Engineer: What is the target?

Analyst: A Streptomyces protein containing a cupin 2 conserved barrel domain, possibly just one domain of it. The site lies across its beta strands, where hydrophobic side chains mix with arginines and histidines.

Engineer: The target sequence is: MHAVLRDRVQNAAAESEVYRIRIQSGAVQCSAHVPCAEEHLLVFSGTARVGPASAPFEVSPGSHARWAADVPHQYEAVGSDVEGVLVVRYPVE

Our starting helical minibinder is: HLSLLENRKAMAKTKKGRRLYRKLHKAAVKMVNTFEEIDEVDRKINGVVKKNGSFDLSNPELARLVRKRNRLIKKFVKIDKKMEKLEEKILQ

Co-folded model of the target and the binder:
């Protein structure tokens, strides 16, 4: 997976890191936990399989998804390359 | 791996660089706000579907929410394209 950090955004609800991502077809990226974080994905093209490594799920183009990043999680491109935006969100308590 | 944020330190020394990064940041703020709006609309859609027991677009409230979601997705895509153009200028 190729991820470019575009910016960090602080608002009343959270600090957010905004990434433009590309996942090559057949590639699987596994990530360890990120404390107190959640991730949001919007897919522009391709189908992503993402979320907790124990129970990943698919995200179609034009679809938005969220999952907890404070557990082992993964990112996979199913069939074709995936283009999208990933937001890593650290909520303010 | 060199990031846009490391590039920001170098460009902060010029008026053009500061202007480009300010525009990029404004777009990033709009993108995060749009994500939050999509998330809220999705919650409302799920609530309507649960209340009605089906996903039925003849329901005017559901149809309105789905149209709003589609507008927000298009807005998100436009913001992404704007950010890409700004990033190209920054990374030249």
């Amino acid at each position: 997976m190729h991820a470019v950090l575009r910016d960090r955004v602080q608002n009343a609800a959270a600090e957010s890191e905004v990434y433009r991502i590309r996942i090559q077809s057949g590639a699987v990226q596994c990530s360890a936990h990120v404390p107190c974080a959640e991730e949001h994905l919007l897919v522009f093209s391709g189908t992503a399989r993402v979320g907790p490594a124990s129970a990943p799920f698919e995200v179609s183009p034009g679809s938005h998804a969220r999952w907890a990043a404070d557990v082992p999680h993964q990112y996979e491109a199913v069939g074709s390359d995936v283009e999208g935006v990933l937001v890593v969100r650290y909520p303010v308590e | 791996h060199l990031s846009l944020l490391e590039n920001r330190k170098a460009m902060a020394k010029t008026k053009k660089g500061r202007r480009l990064y300010r525009k990029l940041h404004k777009a990033a703020v709009k993108m995060v706000n749009t994500f939050e709006e999509i998330d809220e609309v999705d919650r409302k859609i799920n609530g309507v579907v649960k209340k009605n027991g089906s996903f039925d677009l003849s329901n005017p409230e559901l149809a309105r929410l789905v149209r709003k979601r589609n507008r927000l997705i298009k807005k998100f895509v436009k913001i992404d394209k704007k950010m890409e153009k700004l990033e190209e200028k920054i990374l030249q």

How should I read the comparisons?

Analyst: Every structure and binding effect is a computed estimate, not a measurement. Each variant is built on the baseline, the best design so far, and compared with it. Substitutions are always in the binder.

Engineer: How do Phe35Lys and Ile73Phe together alter recognition?

Analyst: Predicted recognition worsens. Phe35, in the second helix, packs against target His40, Leu41, Leu42, His64 and Val87. The binder shifts pose, leaving Lys35 on target Val18, while position 73 remains marginal. A charge may suit that largely hydrophobic patch poorly, but either substitution could be responsible.

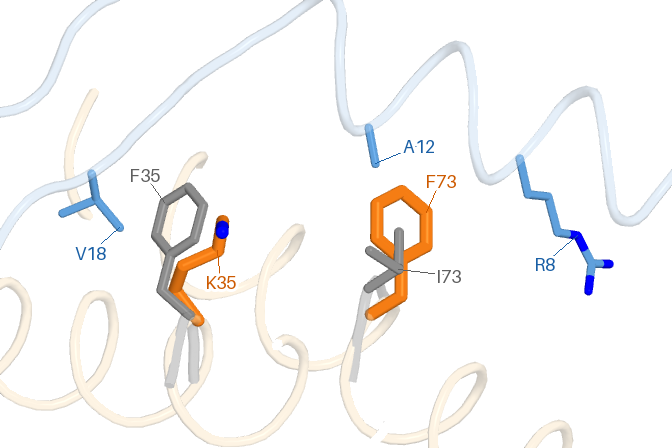
Phe35Lys and Ile73Phe near target Arg8, Ala12 and Val18, with the old binder overlaid on the new pose, old side chains gray, new ones orange and target residues blue. These views use one predicted model apiece and draw its polar contacts as dashes; the text counts only contacts that most of the models share.

Engineer: Does Phe76Leu hold the target more firmly?

Analyst: No, about as firmly, by prediction. This third-helix ring covers target Leu42, Phe44 and Val85. Leucine reaches only Leu42, which apparently suffices here.

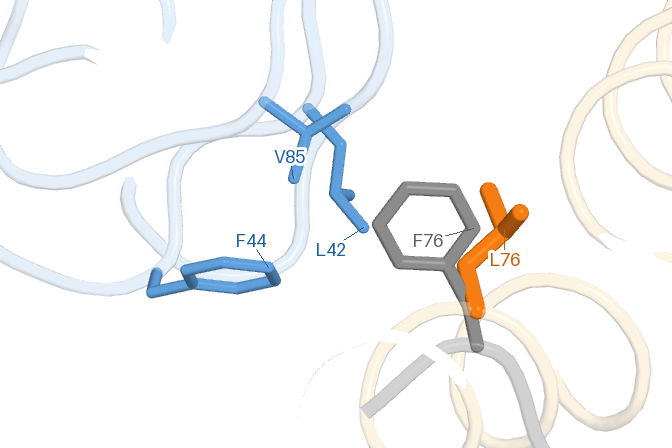
Phe76Leu beside target Leu42, Phe44 and Val85.

Engineer: Is Glu36Arg an upgrade or a downgrade?

Analyst: Neither; a predicted sideways move. Glu36 hydrogen-bonds to target Asn11 and forms a salt bridge with Arg89. Arginine makes no lasting contact, so those links seem dispensable.

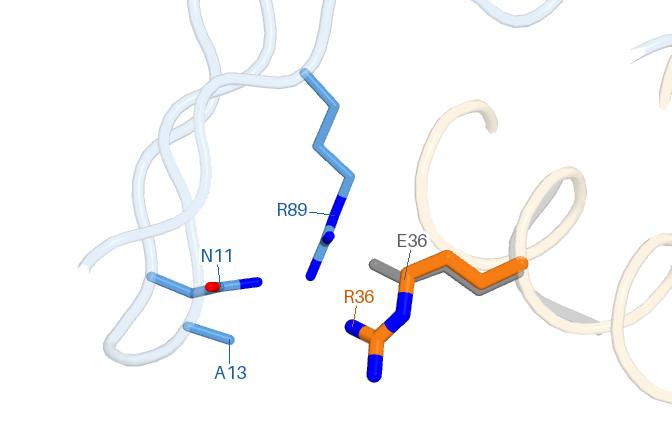
Glu36Arg with target Asn11, Ala13 and Arg89.

Engineer: How does Glu84Ala affect recognition?

Analyst: Predicted recognition is essentially unchanged. Alanine gives up the salt bridge to target Arg20 and only grazes Arg6, suggesting that bridge adds little.

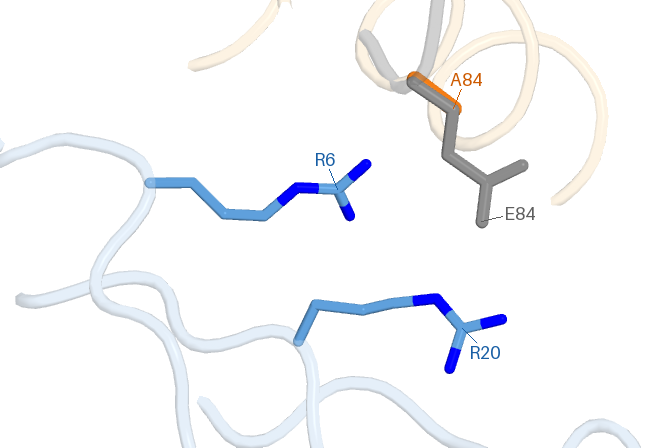
Glu84Ala near target Arg6 and Arg20.

Engineer: Do Val32Lys and Phe35Ile tighten the hold?

Analyst: No, the predicted hold is far weaker. No reliable pose emerges. Val32 normally rests against target Val9 and Ser16, where a long, charged lysine may not fit, but this pair alone cannot separate the two effects.

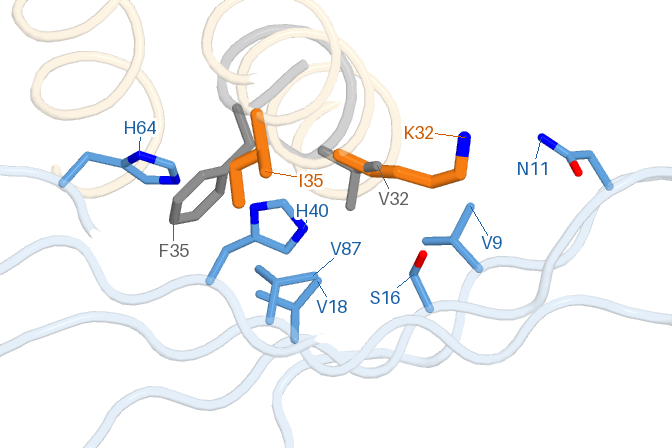
Val32Lys and Phe35Ile with target Val9, Asn11, Ser16, Val18, His40, His64 and Val87.

Engineer: Upgrade or downgrade for His1Asn with Asp42Glu?

Analyst: A predicted upgrade, and the new baseline. Asp42 only brushes target His64, whereas the longer glutamate packs against it and forms a hydrogen bond. Position 1, at the binder's tip, touches the target lightly before and after. The extra reach is a plausible cause, though neither substitution is isolated.

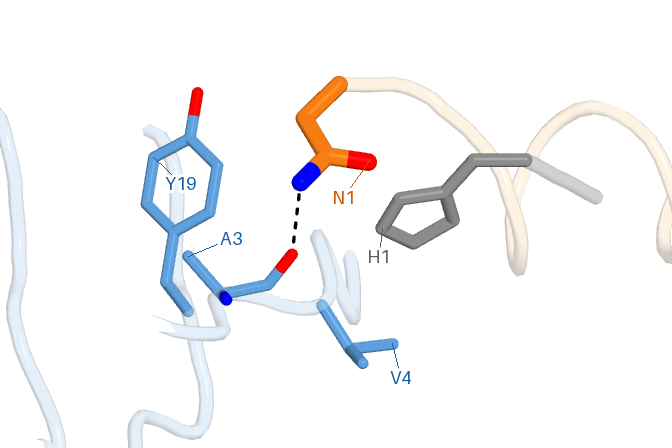
His1Asn near target Ala3, Val4 and Tyr19, with the old binder overlaid on the new pose.

Engineer: What does Asp80Gly do to recognition?

Analyst: Predicted recognition worsens sharply. Asp80, in the third helix, forms salt bridges with target Arg6 and Arg20 and lies against Phe44. With glycine, the placement becomes uncertain. Losing the charge probably matters, and glycine may also loosen the helix.

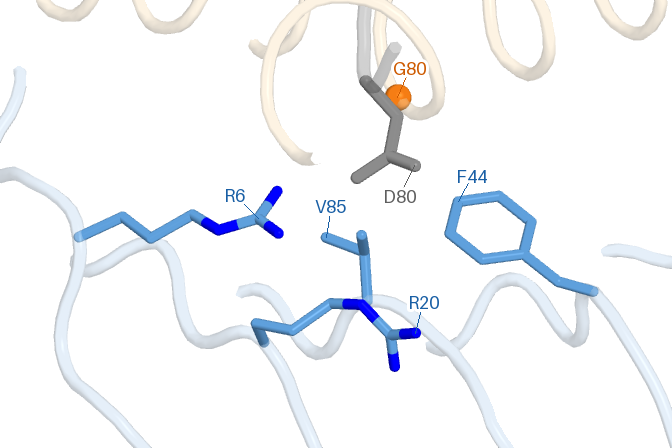
Asp80Gly with target Arg6, Arg20, Phe44 and Val85.

Engineer: Is the grip firmer with Leu5Val?

Analyst: No, the modelled grip is similar. The binder's Leu5, in the first helix, packs against the target's Leu5. The shorter valine only skims that residue and Arg8, so this packing looks peripheral.

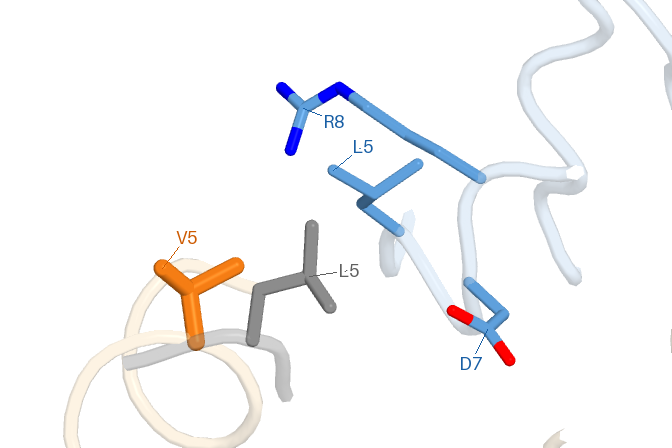
Leu5Val near target Leu5, Asp7 and Arg8.

Engineer: Is Glu84Asp a step up or down?

Analyst: A predicted step sideways. The shorter acid pairs with target Arg6 instead of Arg20. Like the alanine, it suggests a tolerant position.

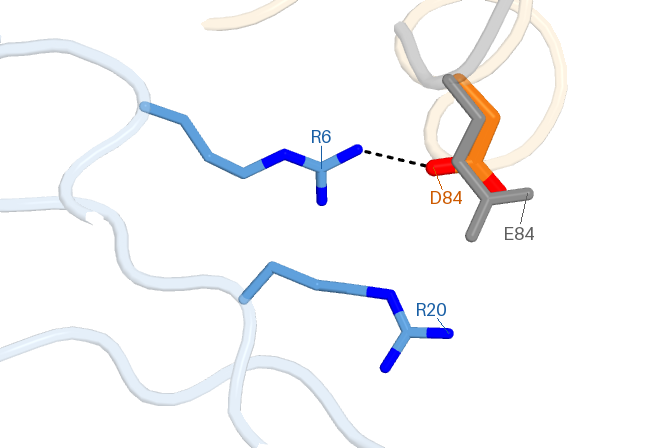
Glu84Asp with target Arg6 and Arg20.

Engineer: How do Leu5His and Asp80Gly change recognition?

Analyst: Predicted recognition is far worse, with no dependable pose. Asp80Gly does that alone, presumably by abandoning the target's arginines, so we learn little about histidine at position 5.

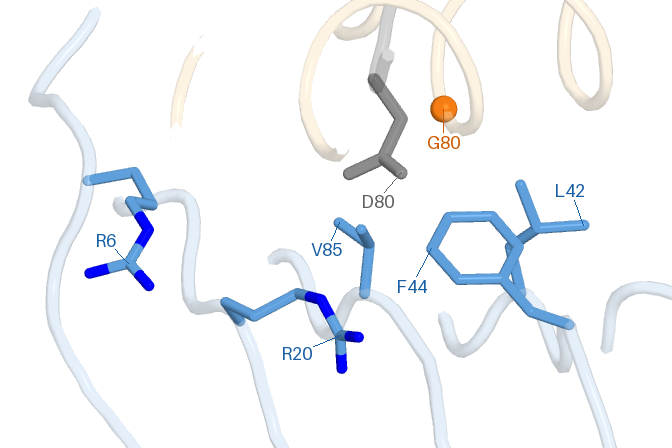
Asp80Gly amid target Arg6, Arg20, Leu42, Phe44 and Val85.

Engineer: Do Leu2Glu and Met83Tyr bind the target more firmly?

Analyst: No, expected binding is about equal. Position 2 has no regular contact either way. Tyr83 keeps methionine's packing on target Arg6 and adds a hydrogen bond to its backbone. Meanwhile, binder Glu84 gains a salt bridge to Arg6 and Glu87 loses one, so the changes may cancel.

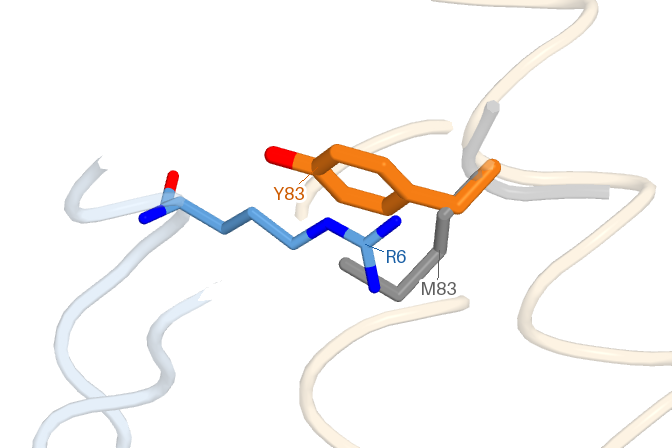
Met83Tyr beside target Arg6.

Engineer: Would Glu84Gln be an upgrade?

Analyst: It is predicted to come out level. Neutral glutamine loses the salt bridge and merely grazes target Arg6 and Arg20, again implying that this charge is optional.

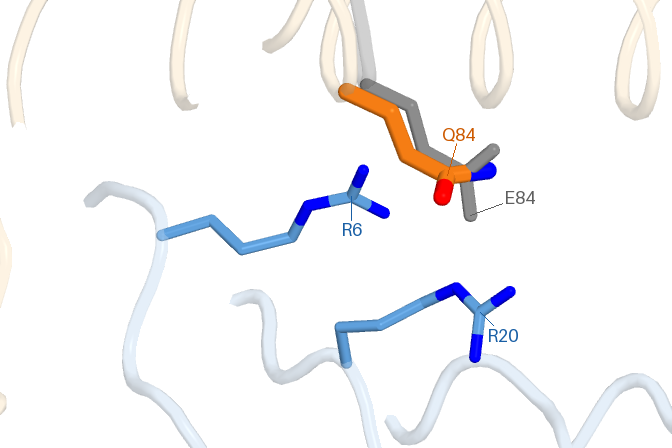
Glu84Gln near target Arg6 and Arg20.

Engineer: How does Phe35Ile alone alter recognition?

Analyst: Predicted recognition improves greatly, making this the baseline. Isoleucine keeps target His40, His64 and Val87 but releases Leu41, and binder Asp39 now packs against His40. A compact hydrophobe may seat the helix better, though the contacts don't explain so large a gain. This also casts suspicion on Val32Lys in the earlier pair, although the baseline differed.

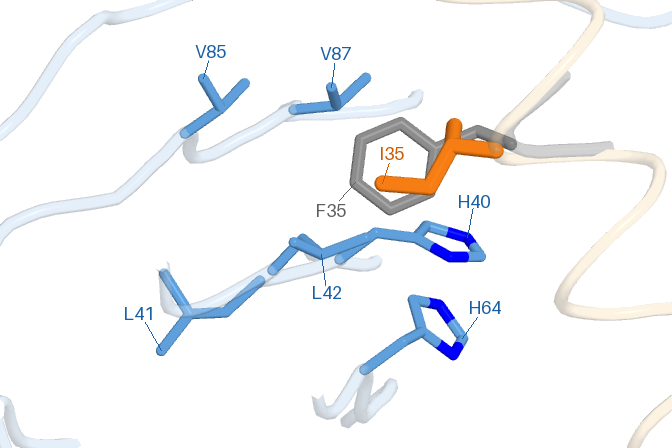
Phe35Ile with target His40, Leu41, Leu42, His64, Val85 and Val87.

Engineer: Is the hold firmer with Phe76Leu and Glu87Gln?

Analyst: No, it is predicted to be much weaker. Leu76 again loses target Phe44 and Val85. Gln87 trades a salt bridge with target Arg6 for hydrogen bonds to Arg6 and the Leu5 backbone. Binder Ile35 and Asp39 also slip off target His64. Phe76Leu was tolerated earlier, so the cause could be Glu87Gln, the combination or the changed baseline.

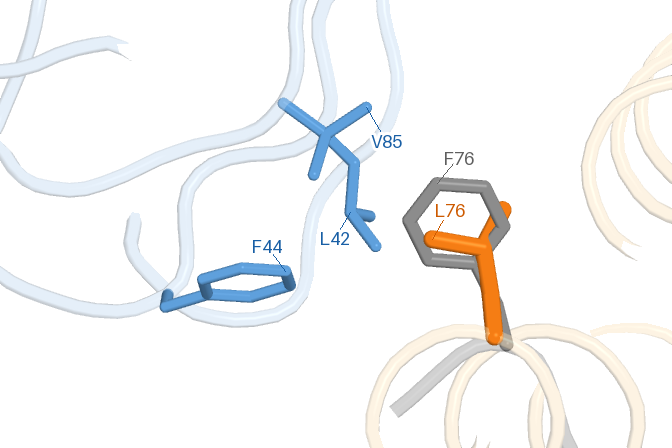
Phe76Leu against target Leu42, Phe44 and Val85.

Engineer: Is Arg69Tyr an upgrade or a downgrade?

Analyst: Neither, by prediction. Arg69, in the third helix, skims target Gly62, Ser63 and His64. Tyrosine hydrogen-bonds to the His64 backbone, but binder Glu42 stops packing on that histidine, perhaps offsetting the gain.

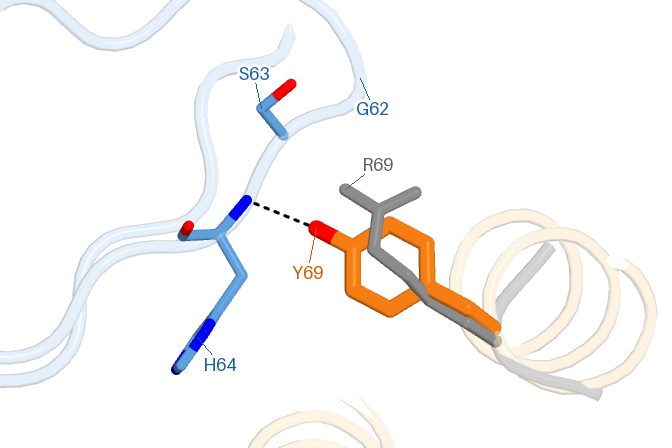
Arg69Tyr beside target Gly62, Ser63 and His64.

Engineer: What happens to recognition with Arg19Lys and Ile73Ala?

Analyst: Predicted recognition hardly moves. Neither residue at position 19 engages the target consistently. Ile73 rests on target Gly62, which alanine scarcely reaches, so that contact seems minor.

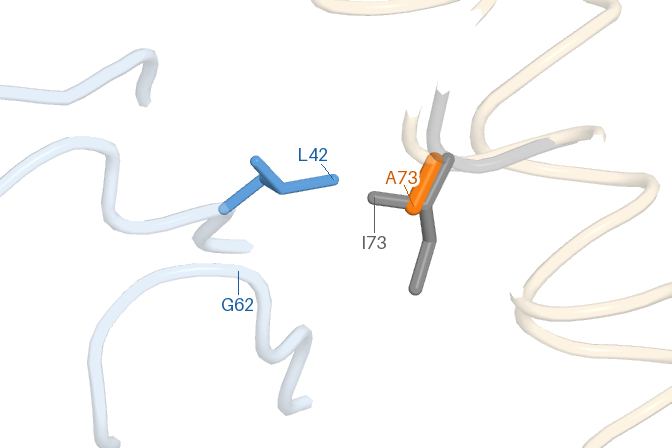
Ile73Ala near target Leu42 and Gly62.

Engineer: Do Glu42Tyr and Asp80Phe strengthen the hold?

Analyst: No, the modelled hold is far weaker. Tyr42 still packs on target His64, now hydrogen-bonding to its backbone. Phe80 lies against target Arg20, Phe44 and Val85 but forfeits both salt bridges and a hydrogen bond to the Arg6 backbone. Binder Ile35 and Asp39 leave His64, and Asp39 nears the target's like-charged Glu38. Losing the acid at 80 is a likely cause, given the glycine result, but Tyr42 may contribute.

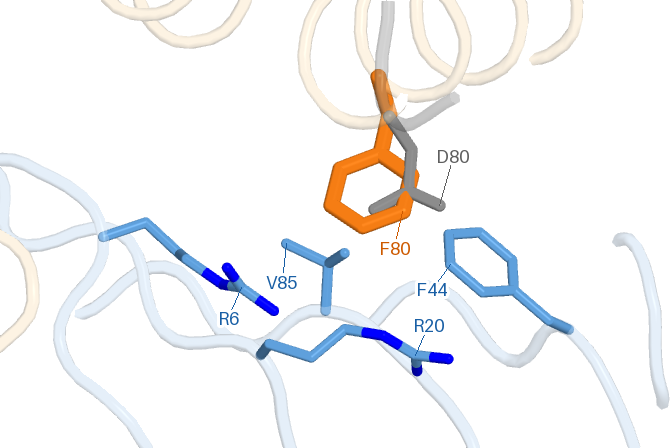
Asp80Phe with target Arg6, Arg20, Phe44 and Val85.

Engineer: Which design comes out best?

Analyst: The one carrying His1Asn, Phe35Ile and Asp42Glu. It is predicted to bind far better than the start, with a confidently modelled interface.

Its sequence is: NLSLLENRKAMAKTKKGRRLYRKLHKAAVKMVNTIEEIDEVERKINGVVKKNGSFDLSNPELARLVRKRNRLIKKFVKIDKKMEKLEEKILQ

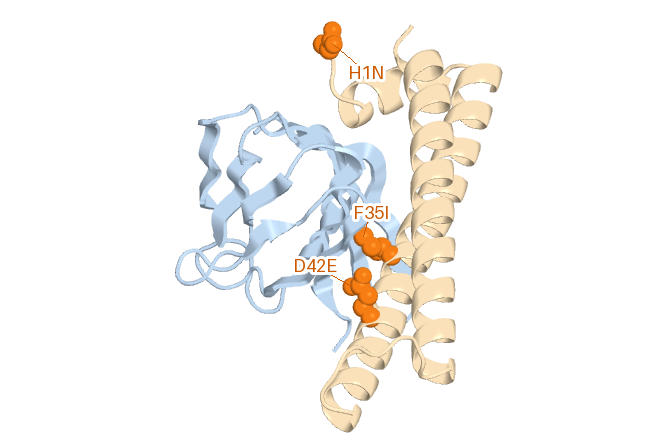
The final complex, with the target pale blue, the binder pale orange and side chains that differ from the start as orange spheres.

Engineer: So what does this target want from a binder?

Analyst: The predictions favor a compact hydrophobe, isoleucine, at binder position 35 against target His40, His64 and Val87, and aspartate at 80 engaging target Arg6 and Arg20. With less certainty, they favor a small hydrophobe at 32 against target Val9 and glutamate at 42 reaching His64. Binder Phe76, on the target's hydrophobic patch, and Glu87, beside Arg6, are best not changed together.

Binder positions 36 and 84 tolerate losing their salt bridges, and new hydrogen bonds from 69 or 83 bring no predicted gain. The changes to avoid are removing the acid at 80 and, judging only from paired substitutions, placing lysine at 32 or 35.